User: The target is a UPF0033 domain-containing protein from Asticcacaulis: MTNLTKYIVDARGHRCPVPTLRLRKRLEETSQGTVVILWVDDPMAKVDVPHFCNKNNYIITSFNFEGDFMTFAVTRSGAD

The starting nanobody is: EVQLVESGGGLVQAGGSLRLSCVASGITLGNHQNAWYRQPPGNERDWVATIGSTRTVYADSVKGRFTVSRDNAKNTLYLQMNSLEPEDTATYYCWDFNGGIWGQGTLVTVSS

A model of the two together, with the target as the first chain:
């Protein structure tokens, strides 16, 4: 992996709606099928991120709790 | 109380098939993204597939062999596993992204 920061969206220290808006921007800037990793520590993100992804047809391929923040792996699975 | 219960695991020969079930109580799966994960013996959990409202996405290692479905009337997530290989041996877990809980897991052992 040659440039991991291109595919990582660090939204720690921010609250809704900033993490999901940054996630969408990066997903729209990368090719379809590319996995983008969101880093977030807003407690509401556990609810807000999945809801946002479901509404926008983004697919969560991984969720991890890293102790003091969460990570979501997210992809755009289709153009529609 | 929110609960996910996996079942359907067992011992199967390579090339065989199994269908796993995950019954949810205390939450409704139908408006959520749900996933299957697996944990091979001595390893970390690996993502297998995610089913959303309009699409299902699979890990490359299971694509074409595994199918996820959901029966909203029964509040149940399924994993149909075909053409099983010894590398598929793992404890399989279901996951609801909105509920944020794991089930207890069901063991699948694929013998050569």
């Amino acid at each position: 992996m040659t440039n991991l920061t291109k595919y990582i969206v660090d939204a720690r220290g921010h609250r809704c709606p900033v993490p999901t808006l940054r996630l969408r921007k990066r997903l729209e800037e990368t090719s379809q099928g590319t996995v983008v990793i969101l880093w977030v520590d807003d407690p509401m993100a556990k609810v807000d991120v999945p809801h946002f992804c479901n509404k926008n047809n983004y697919i969560i391929t991984s969720f991890n709790f890293e102790g003091d923040f969460m990570t979501f792996a997210v992809t755009r699975s289709g153009a529609d | 109380e929110v609960q996910l219960v996996e079942s359907g695991g067992g011992l199967v020969q390579a090339g065989g098939s199994l269908r796993l079930s995950c019954v949810a109580s205390g939450i409704t799966l139908g408006n959520h993204q749900n996933a299957w994960y697996r944990q091979p013996p001595g390893n970390e959990r690996d993502w297998v597939a995610t089913i959303g409202s309009t699409r299902t996405v699979y890990a490359d290692s299971v694509k074409g062999r595994f199918t996820v479905s959901r029966d909203n009337a029964k509040n149940t997530l399924y994993l149909q596993m075909n053409s099983l290989e010894p590398e598929d041996t793992a404890t399989y877990y279901c996951w609801d992204f909105n509920g944020g809980i794991w089930g207890q897991g069901t063991l699948v052992t694929v013998s050569s």

Nothing here is measured; all structures and effects on binding are computed predictions.

The first mutant carries S53R and G100Y. Binder S53 grazes target N54 and N57, and binder G100 hardly reaches target K46. Do these substitutions disrupt association?

Model: No, predicted association is greatly promoted, and this becomes the template, the design to build on and beat. R53 in CDR2 hydrogen-bonds to the backbone of target N54 and K55. Y100 in CDR3 bonds to the backbone of target K46 and rests against K46 and F63, while binder W95 loses its F63 contact. Both longer side chains probably bridge gaps, though their contributions cannot be separated here.

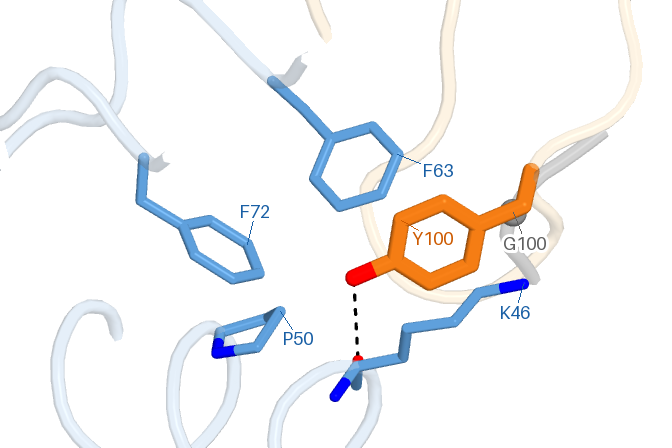
G100Y beside target K46, P50, F63 and F72, with the old residue gray, the new orange and the target blue. In every panel, a dashed line is a polar contact in that particular model; the text goes by what most predictions agree on, which may be fewer bonds.

User: Binder T50 touches target I59 and bonds to the I60 backbone, while R53 holds the target's N54 and K55 backbone. Is my colleague right that T50H with R53M binds more poorly than the template?

Model: Yes, predicted binding is far poorer. The nanobody cannot be placed with confidence. Histidine may fit badly in threonine's small space, and methionine cannot make arginine's hydrogen bonds.

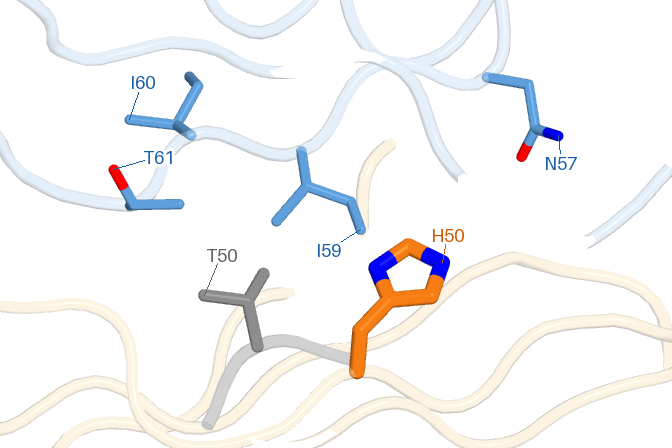
T50H with target N57, I59, I60 and T61.

User: R53Y with F97Y replaces that arginine and a CDR3 ring lying against target P50 and I60. Is the binder likely to be stickier?

Model: No, it is predicted to be less sticky. Y97 keeps both contacts, but Y53 finds no stable partner, so the lost arginine bonds are the likelier cause.

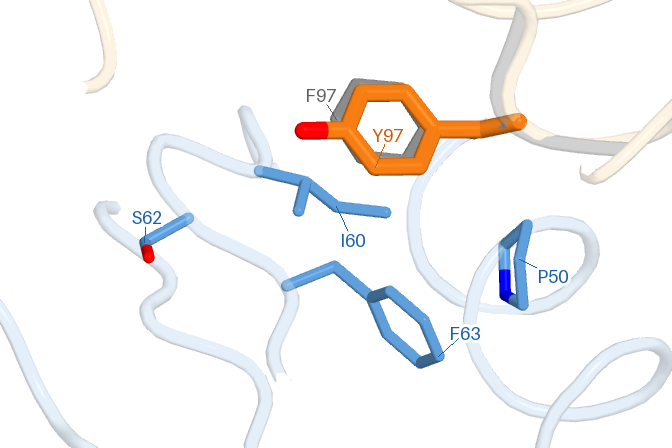
F97Y with target P50, I60, S62 and F63.

User: Binder T54 touches and hydrogen-bonds to target N57, and F97 meets target P50 and I60. Does T54A with F97L disrupt association?

Model: Yes, severely, in the prediction. A54 lets go of target N57, and L97 retains only target I60. Binder Y37 and W95 gain contacts with target F63, and N98 with target P50, apparently too little to offset a missing hydroxyl and ring.

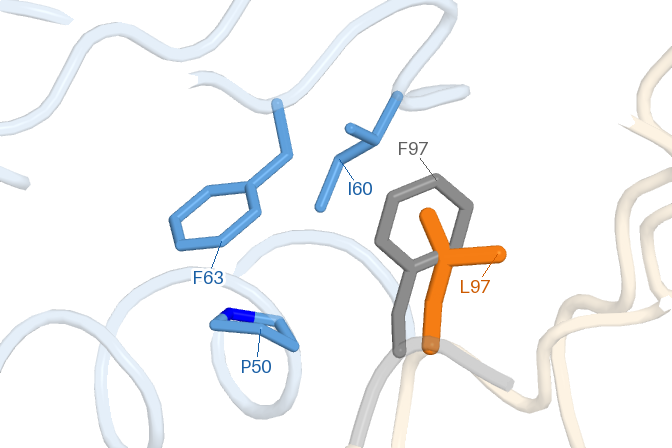
F97L with target P50, I60 and F63.

User: T50L with F97Q changes two residues that contact target I60. My colleague expects poorer binding; what is your opinion?

Model: The prediction agrees, by a wide margin. No reliable complex emerges. Leucine lacks threonine's hydroxyl and glutamine brings a polar amide to a hydrophobic patch, so either could be responsible.

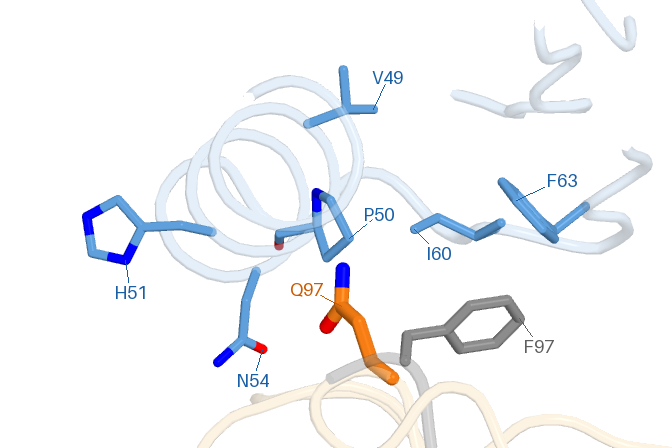
F97Q overlaid on the template's pose, near target P50, I60 and F63.

User: Binder Q33 touches target N54 and I59 and bonds to the backbone of Y58 and I60. Binder R55 touches target S77 and forms a salt bridge with D80. Is Q33W with R55F likely to be stickier?

Model: No, it is expected to be far less sticky. Its placement is uncertain. Bulky tryptophan probably cannot mimic an amide that both donates and accepts hydrogen bonds, and phenylalanine cannot form the salt bridge.

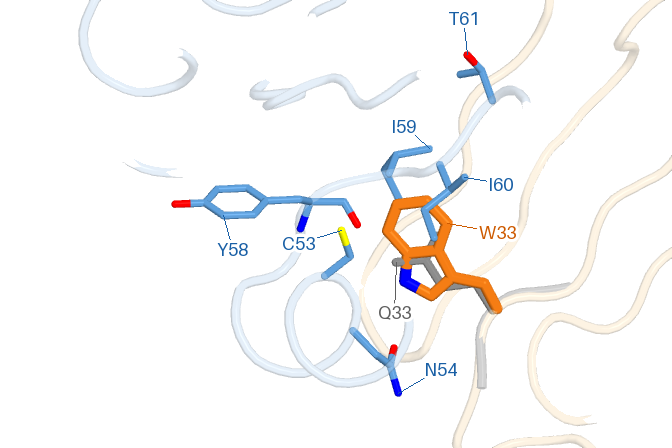
Q33W overlaid on the template's pose, near target N54, Y58, I59 and I60.

User: Does R53K with F97E disrupt association, given arginine's backbone bonds and the ring's contact with target P50 and I60?

Model: Yes, modelled association is badly disrupted. There is no dependable structure to inspect. Burying glutamate's charge is probably costly, and lysine keeps arginine's charge without its hydrogen-bonding geometry.

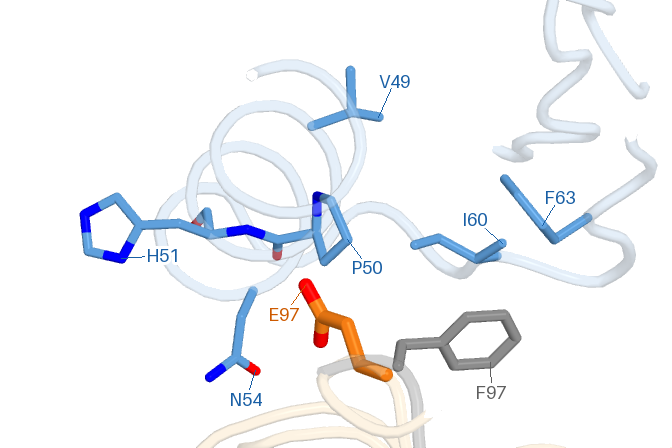
F97E overlaid on the template's pose, near target P50, I60 and F63.

User: T50N with F97L again alters two partners of target I60. Does it bind more poorly, as my colleague thinks?

Model: Yes, far more poorly by prediction. No convincing arrangement appears. Since the earlier F97L mutant still docks, suspicion falls on N50, whose amide may not reproduce threonine's fit.

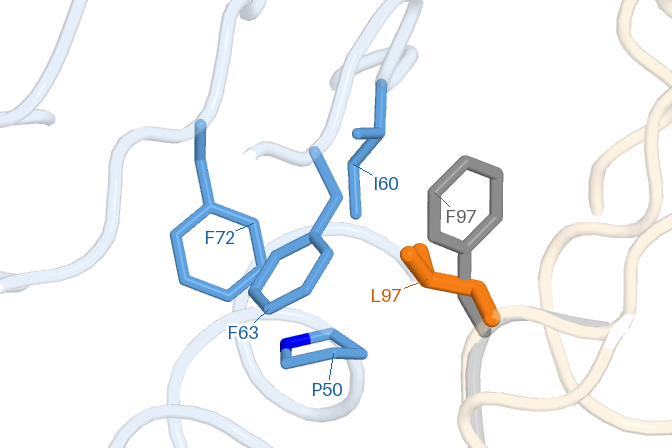
F97L overlaid on the template's pose, near target P50, I60, F63 and F72.

User: Binder R55 meets target S77 and D80, and F97 meets target P50 and I60. Would R55Y with F97W be stickier?

Model: No, predicted stickiness drops sharply. The binding mode is unresolved. Either new ring might crowd its site, but the pair does not reveal which.

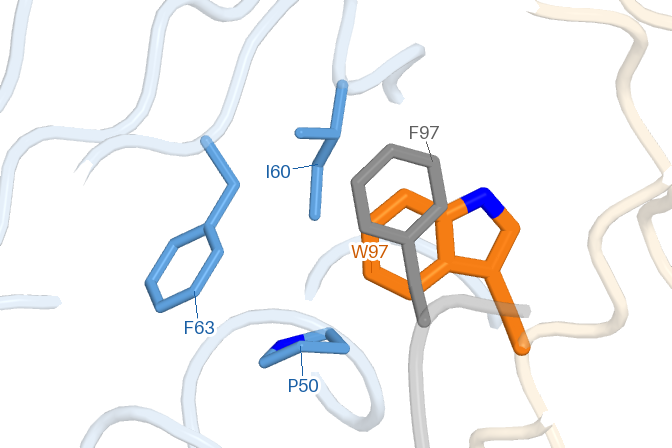
F97W with target P50, I60 and F63.

User: Binder T54 bonds to target N57, while Y100 bonds to target K46 and leans on K46 and F63. Does T54S with Y100F disrupt association?

Model: Yes, computed association weakens. S54 keeps its hydrogen bond but loses the packing. F100 touches target K46, F63 and F72 without the backbone bond, and binder F97 slips off target P50. Threonine's methyl, tyrosine's hydroxyl or both seem useful.

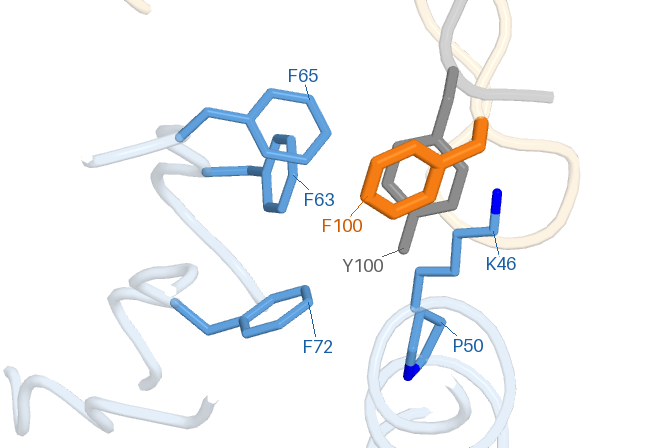
Y100F with target K46, P50, F63, F65 and F72.

User: T54S with Y100G changes those same partners of target N57, K46 and F63. Is my colleague right to expect poorer binding?

Model: Yes, predicted binding is much poorer. S54 still bonds and R53 gains packing against target N54, but G100 makes no lasting contact. As the previous mutant shares T54S, the steeper fall suggests that the ring at binder position 100 matters.

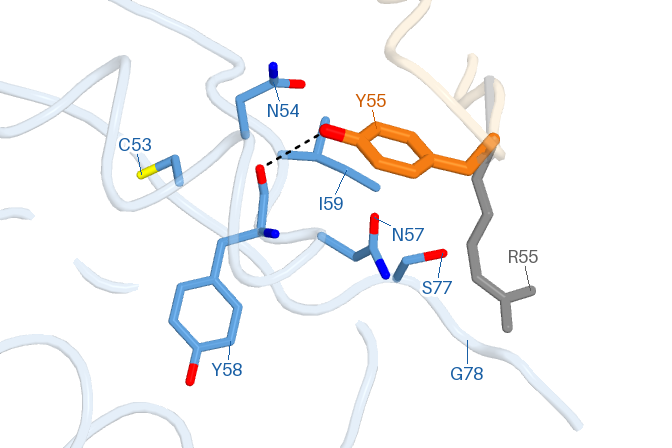
R55Y with target N54, N57, I59 and S77.

User: My questions skip ahead there, so let me return to R55Y with F97Y. It replaces the partners of target S77 and D80, and of target P50 and I60. Is it likely to be stickier?

Model: No, it is modelled as far less sticky. No trustworthy complex forms. F97Y keeps its contacts when paired with R53Y, which points to Y55 as the likelier problem.

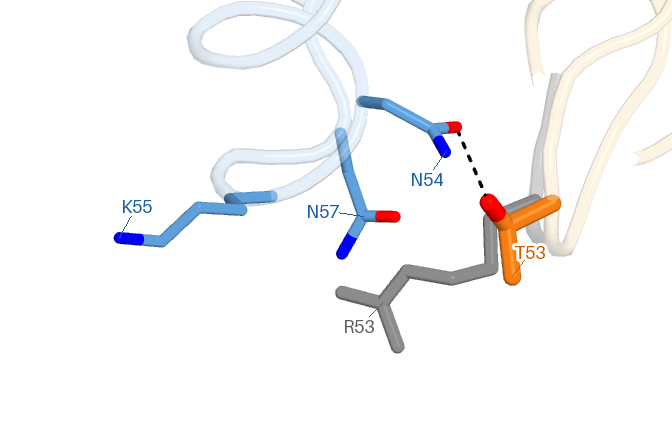
R53T with target N54, K55 and N57.

User: R53T alone removes the arginine that bonds to the backbone of target N54 and K55. Does it disrupt association?

Model: Yes, predicted association falls. T53 only brushes target N54 and N57, probably being too short to make those bonds. This single substitution isolates arginine's benefit.

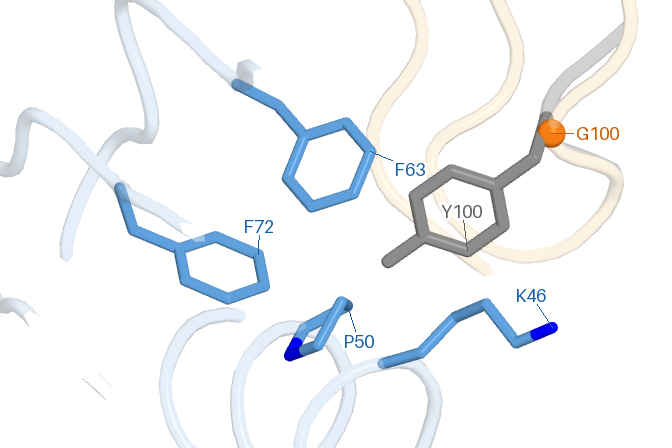
Y100G with target K46, P50, F63 and F72.

User: Binder R55 contacts target S77 and D80, whereas N98 has no consistent partner. Does R55G with N98M bind more poorly, as my colleague suspects?

Model: No, it is predicted to bind more strongly and becomes the template. M98 settles against target V47, P50 and H51, and G55 skims target I59. Binder V57 gains target T75, while F97 loses target P50. The salt bridge is dispensable here; methionine's packing, glycine's flexibility or both may explain the gain.

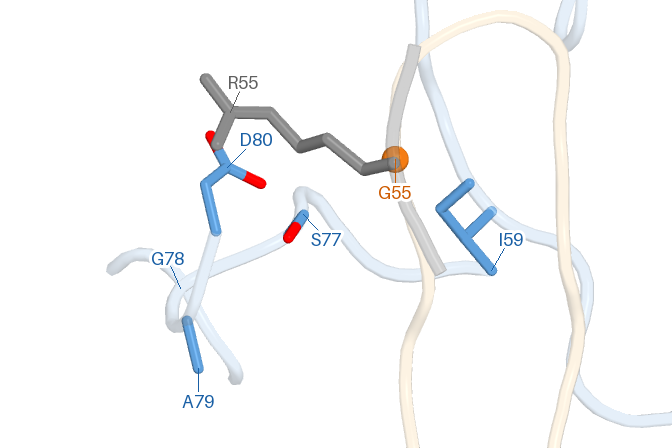
R55G with target I59, S77, G78, A79 and D80.

User: Binder N34, in CDR1, makes no regular contact with the target. Is N34I likely to make the binder stickier?

Model: Yes, it is predicted to be stickier and becomes the template. I34 also stays off the target. Binder F97 gains target T61 and M98 gains target N54, while hydrogen bonds from binder Y37 to target T61 and from the R53 backbone to target N54 disappear. The contacts give no clear explanation; internal packing may improve.

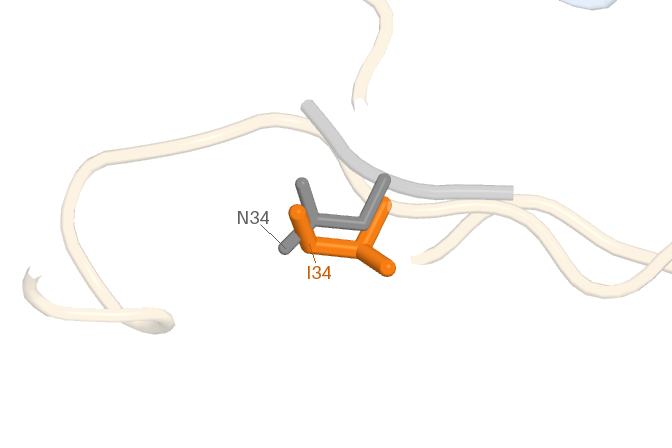
N34I, with no target residue near enough to draw.

User: Binder G52 and G55 both skim target I59, and G55 also grazes target S77. Does G52P with G55A disrupt association?

Model: Yes, heavily, according to the prediction. P52 presses on target I59 while A55 remains peripheral. Binder Y37 regains its bond, but Q33 loses packing on target N54, T54 its bond to target N57, and V57 its contact with target T75. CDR2 may need a shape that one or both glycines permit.

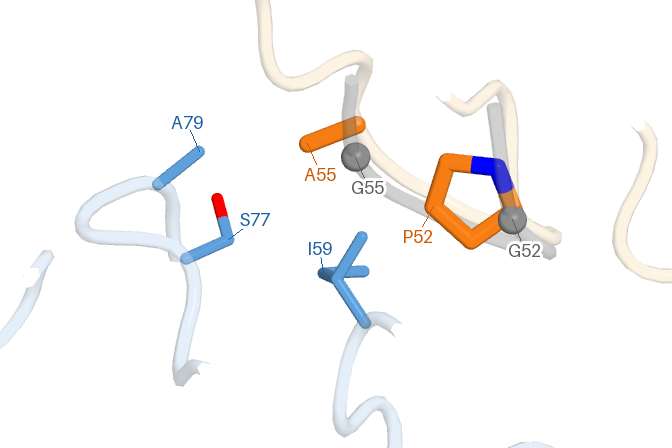
G52P and G55A with target I59, S77 and A79.

User: Binder N31 hydrogen-bonds through its backbone to target N54. Is my colleague right that N31D binds more poorly?

Model: No, predicted binding is comparable, and the template stays. D31 keeps the bond, presumably because it does not depend on the side chain.

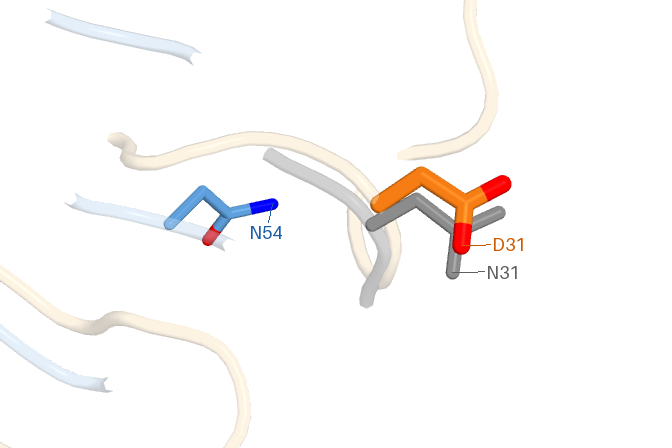
N31D with target N54.

User: Which design is best overall, and what does this target want?

Model: The best carries N34I, S53R, R55G, N98M and G100Y, and is predicted to bind far better than the start.

Its sequence is: EVQLVESGGGLVQAGGSLRLSCVASGITLGNHQIAWYRQPPGNERDWVATIGRTGTVYADSVKGRFTVSRDNAKNTLYLQMNSLEPEDTATYYCWDFMGYIWGQGTLVTVSS

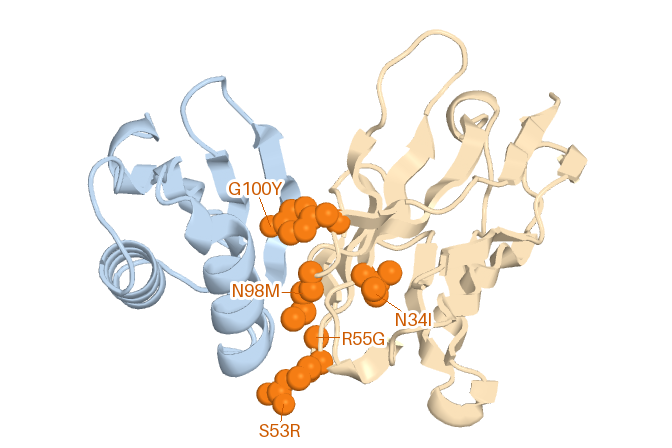
The final complex, with the target pale blue, the binder pale orange and side chains changed from the start as orange spheres.

The predictions favor polar side chains that reach the target's backbone: Q33 and T50 around the strand bearing target I60, and a long R53 at helical target N54. Binder T54 adds a hydrogen bond and packing at target N57. In CDR3 they favor hydrophobic cover, with F97 over target I60 to F63, M98 on target P50, H51 and N54, and aromatic Y100 against target K46 and F63. Isoleucine at binder position 34 appears to help indirectly.

They disfavor shortening R53 to threonine or removing the ring of Y100. Replacing Q33, T50, T54 or F97, putting an aromatic at binder position 55, or stiffening the CDR2 glycines also looks unfavorable, though that evidence comes only from paired substitutions.